Q: What are the target and the starting binder?

A: The target is a bacterial polymer-forming cytoskeletal protein, or possibly one domain of it: MPKTKTTKSSSVKSSPKSSSTGLVVGSSVVLKGEISNAKEVSIDGVADVQLTADKIVIGKTGKVTGNIKAGSAQVMGSLSGDVTVSNTLTIHSEGSIAGKIAYKMLDIKLGGQIKGDITAIGSSPAPKPSPKPATAPTPIIKGPVSK

The starting design is a 67-residue minibinder: NNASSLNGYLFIVRKGNTLYIDAEVDGEVIARLEVEFKSEKAAAEEYPNYYDAMMEIIEDYKKKKAQ

Q: Where do they meet?

A: The binder's third strand pairs with the target backbone from V30 to S36, while its helix lies against target L23 and the N37 to K39 loop. All structures and binding effects here are predictions and may be mistaken.

Q: With that design as the reference, what do the binder mutations K38L and K64E do?

A: The variant ranks worse. Loop residue 38 still rests on target S28, but helix residue 64 loses its hydrogen bond to target N37. Binder V35 gains contact with target L31, while Y50 and I57 each lose a hydrogen bond, which may add to the cost.

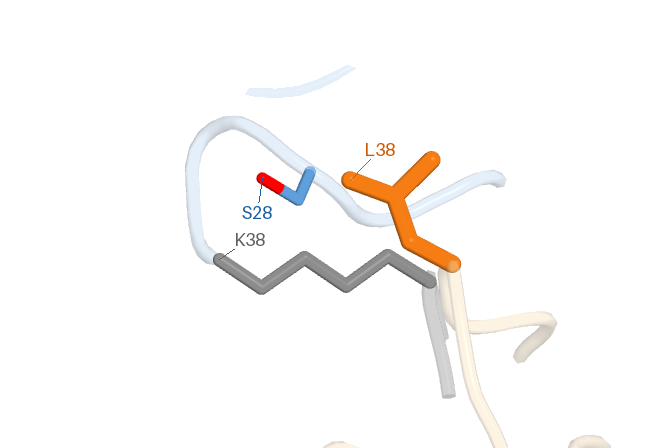
K38L beside target S28, with the old side chain gray, the new one orange and the target blue. Here and below, any dashes link polar atoms that lie close in one sampled model; the text counts only contacts that most of the models share.

Q: What about L33V, V35W and I57N?

A: Predicted affinity falls sharply, and no reliable pose emerges. In the reference, strand residue L33 nestles against target L31 and G33 to I35, V35 grazes the target, and helix residue I57 meets target A38. A shorter, bulkier or more polar side chain, respectively, could spoil that fit.

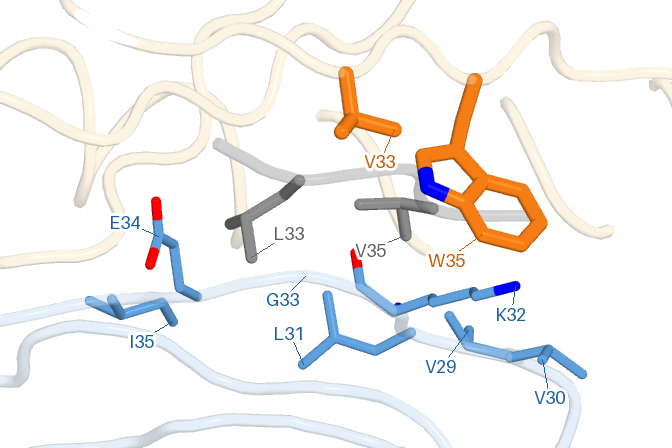
L33V and V35W overlaid on the reference pose, with target V29 to I35.

Q: And E56R with Y61F, on the helix?

A: The ranking barely moves. R56 leans on target T21, which glutamate only skimmed, and F61 covers target N37 as tyrosine did, suggesting the hydroxyl is dispensable. Binder Y50 loses its hydrogen bond to target V24.

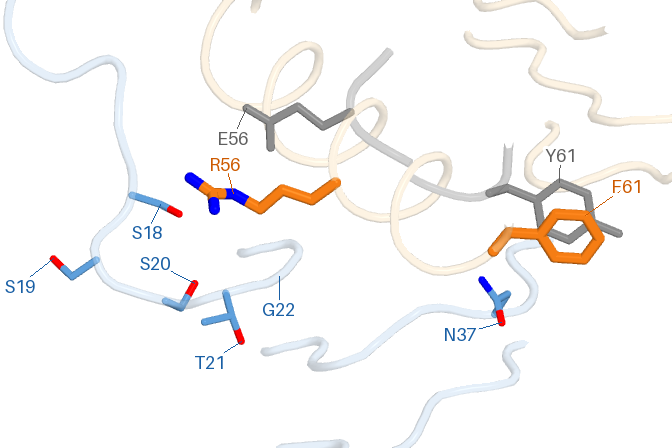
E56R and Y61F with target S18 to G22 and N37.

Q: Suppose E56R comes with Y50E and D60Q?

A: The calculation strongly disfavors that and cannot place the binder with confidence. Y50E replaces the ring on target L23 with a charge, and D60Q removes the charge that paired with target K39. Since E56R was tolerated earlier, these two are likelier causes.

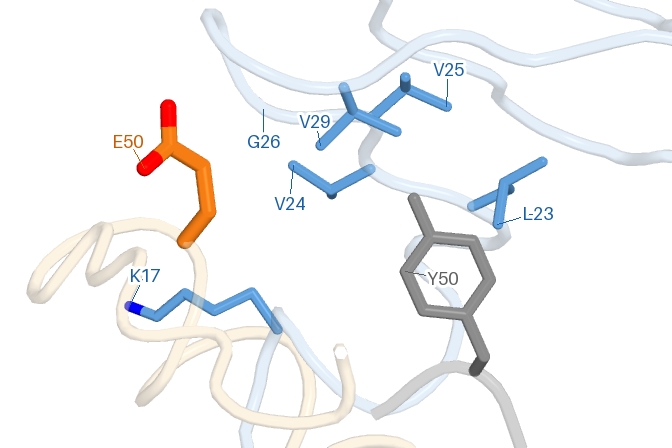
Y50E overlaid on the reference pose, near target L23 to G26 and V29.

Q: How do A44I, I57M and Y61F fare?

A: They outperform the reference in silico, and this variant replaces it. In the helix, I57 touched target A38 and hydrogen-bonded to N37; M57 reaches target L23, I35 and A38. Its long, flexible side chain plausibly fills that hydrophobic patch better, though it is not tested alone. F61 stays on target N37, and position 44 makes no lasting contact.

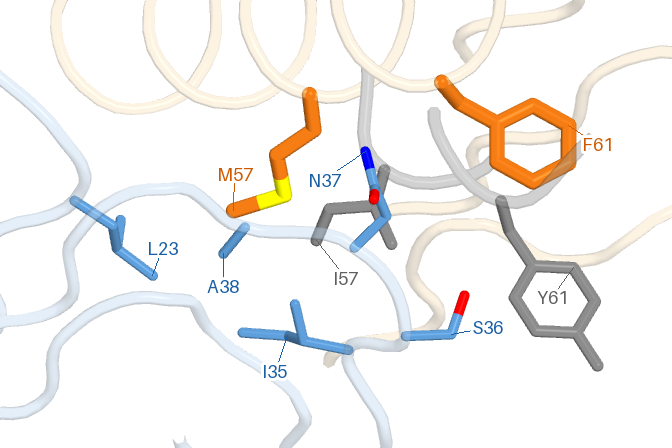
I57M and Y61F with target L23 and I35 to A38.

Q: What follows from E56D with M57I?

A: Predicted affinity falls. Isoleucine touches target I35, N37 and A38 but misses L23, consistent with methionine's reach mattering. D56 may contribute too, trading a faint contact with target T21 and G22 for another with K13.

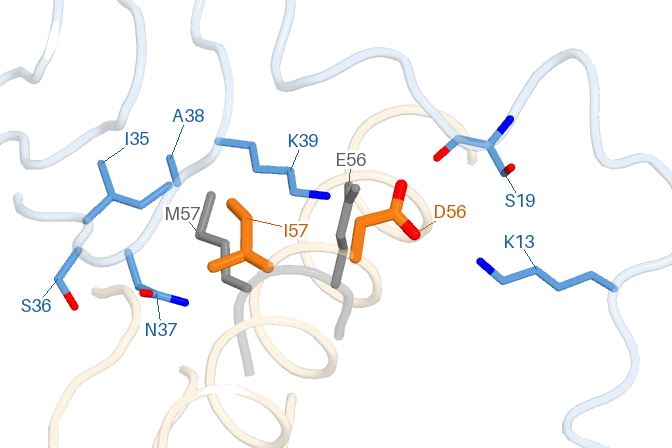
M57I and E56D with target K13, S19 and I35 to K39.

Q: And E36D with F37S?

A: The variant ranks far worse, with no dependable pose. Binder E36 paired with the backbone of target V30, and F37, in the following loop, covered target V29. Aspartate tends to suit strands poorly, and serine cannot replace a ring's hydrophobic surface, so either could be responsible.

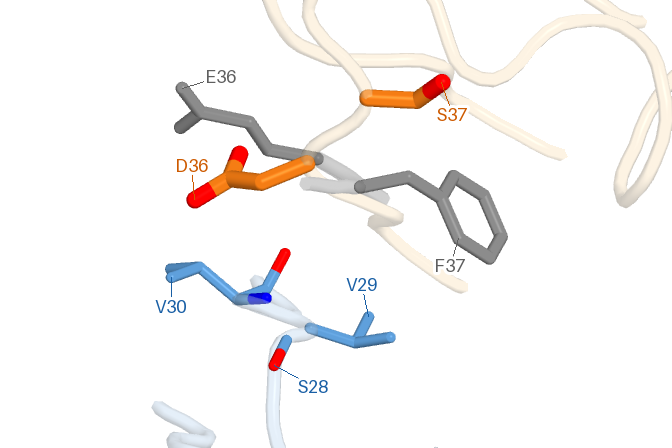
E36D and F37S overlaid on the reference pose, with target S28 to V30.

Q: What happens with Y50Q and Y51R?

A: They underperform badly in silico. Q50 hydrogen-bonds to the backbone of target V24 but gives up tyrosine's packing on L23. Its helix neighbor 51 has no stable target contact either way. As with Y50E, losing the ring is a plausible cause.

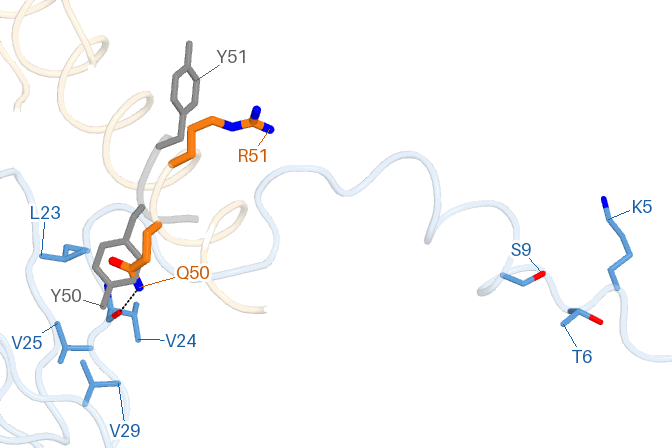
Y50Q and Y51R with target residues including L23, V24, V25 and V29.

Q: What about F11L and L19I?

A: Predicted affinity holds about steady. These positions, on the first and second strands, do not engage the target consistently and stay hydrophobic. Binder D60 regains a salt bridge to target K39, without evident benefit.

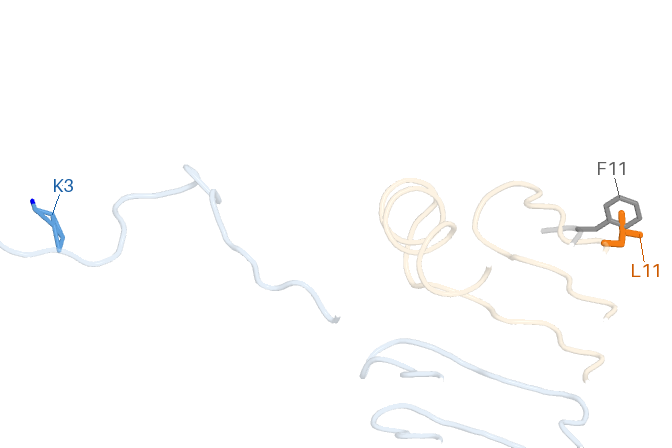
F11L with target K3.

Q: How about E36T with D52R?

A: The calculation favors this variant, making it the reference. T36 keeps the backbone pairing with target V30, and its branched side chain generally suits strands. On the helix, R52 brushes target S20 to G22, where aspartate had no regular contact. Such small contact changes do not clearly explain the gain.

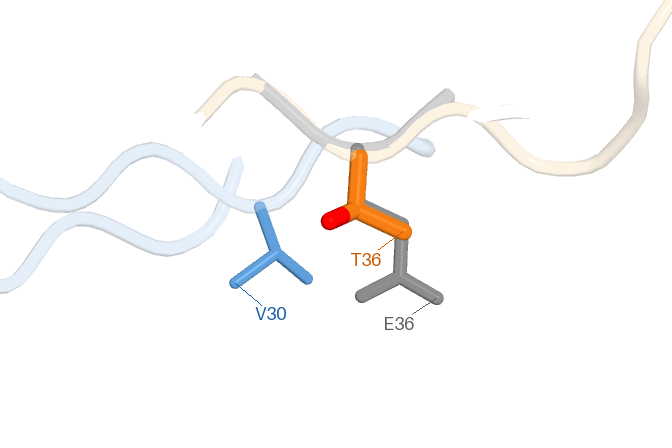
E36T beside target V30.

Q: And R32K, E34P and F37L?

A: The variant ranks far worse and yields no trustworthy pose. Binder R32 and E34 paired with the backbone of target E34 and K32, respectively. Proline lacks an amide hydrogen, so P34 could break that pairing. F37L also removes the ring from target V29.

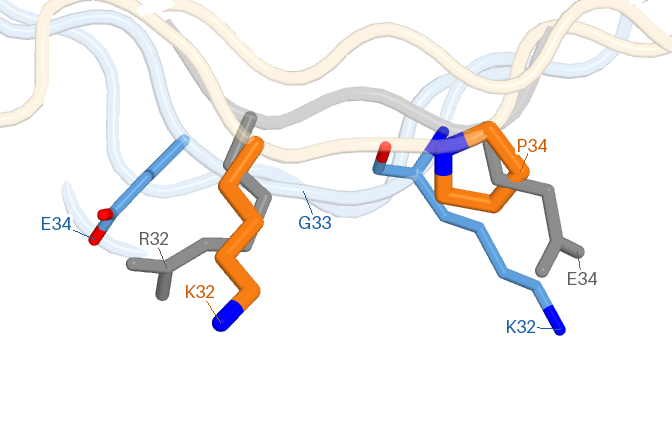
R32K and E34P overlaid on the reference pose, with target K32 to E34.

Q: What do R32P, R52M and D60E do?

A: Predicted affinity drops steeply. P32 keeps a backbone bond to target E34, but nearby binder V29 and A31 lose contacts with target E34 to S36, perhaps through strand distortion. M52 has no persistent contact. E60 loses aspartate's hydrogen bond to target N37 and salt bridge to K39, suggesting that length matters alongside charge. Binder K64 gains packing on target N37.

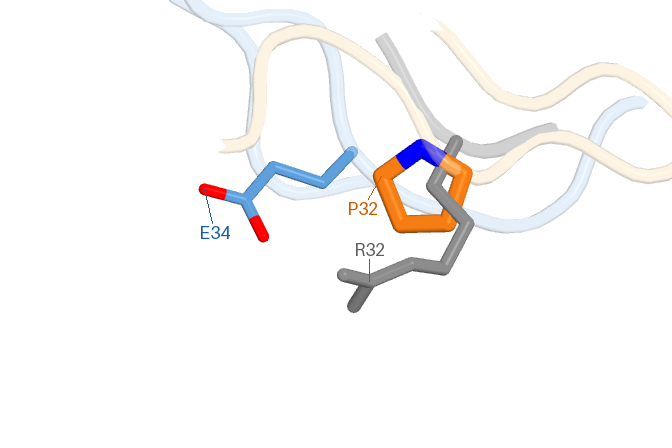
R32P beside target E34.

Q: How does F11I with I30V compare?

A: It ranks about level. Position 11 still has no firm target contact, and strand residue 30 bonds to target S36 through its backbone, which valine does equally well.

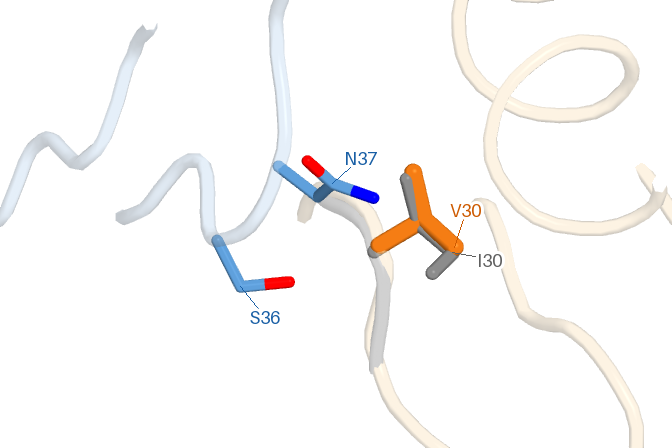
I30V beside target S36 and N37.

Q: And I30V with Y9V?

A: The calculation shows no real preference. V30 keeps its bonds to target S36, and first-strand position 9 stays out of the interface.

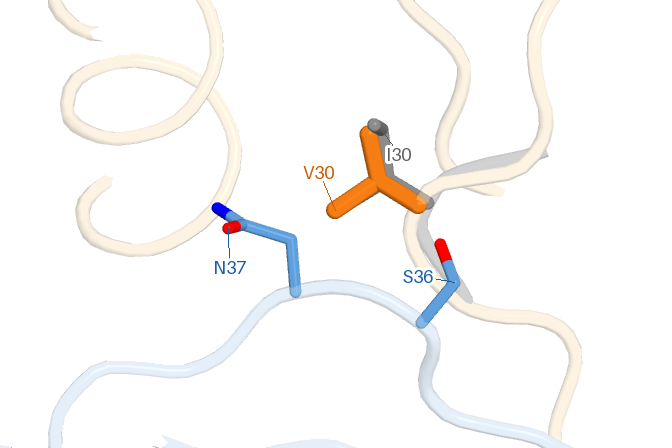
I30V with target S36 and N37.

Q: What if I30V comes with K64R?

A: Predicted affinity is essentially unchanged. V30 pairs as before. R64 keeps the hydrogen bond to target N37, lies against it and adds a salt bridge to target D54, so extra contacts need not improve the ranking.

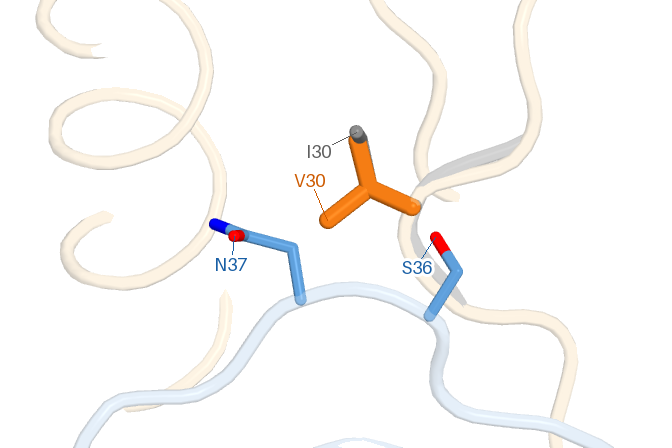
I30V near target S36 and N37.

Q: And A3P with I30V?

A: The variant performs much like the reference in silico. This proline sits in a loop with no sustained target contact, and V30 again bonds to target S36.

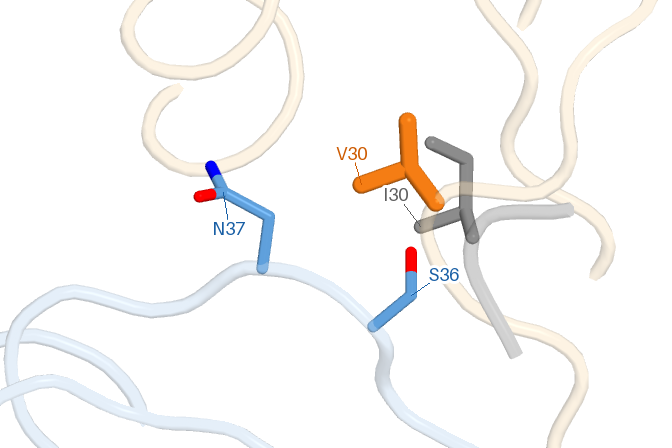
Target S36 and N37 alongside I30V.

Q: Which design is best overall?

A: The one carrying E36T, A44I, D52R, I57M and Y61F. It ranks far better than the start, with a confidently predicted interface: NNASSLNGYLFIVRKGNTLYIDAEVDGEVIARLEVTFKSEKAAIEEYPNYYRAMMEMIEDFKKKKAQ

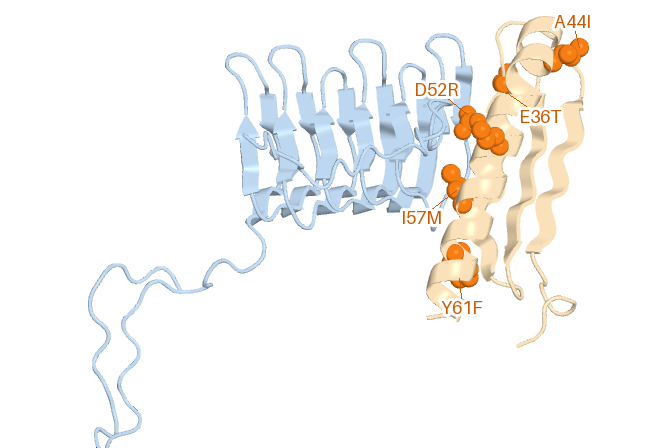
The final complex, with the target pale blue, the binder pale orange and side chains that differ from the start as orange spheres.

Q: What does this target want from a binder?

A: The predictions favor a regular strand whose positions 30, 32, 34 and 36 pair with the target backbone, with isoleucine or valine at 30 and threonine at 36. They also favor hydrophobic cover: binder L33 against target L31 and I35, F37 on target V29, Y50 on target L23, and M57 spanning target L23, I35 and A38. Around target N37 and K39, they favor aspartate at binder position 60, an aromatic ring at 61, and lysine or arginine at 64.

They disfavor variants with proline in the pairing strand, polar replacements at 37, 50 or 57, or a longer side chain at 60. Because mutations always come in groups, each preference remains an inference.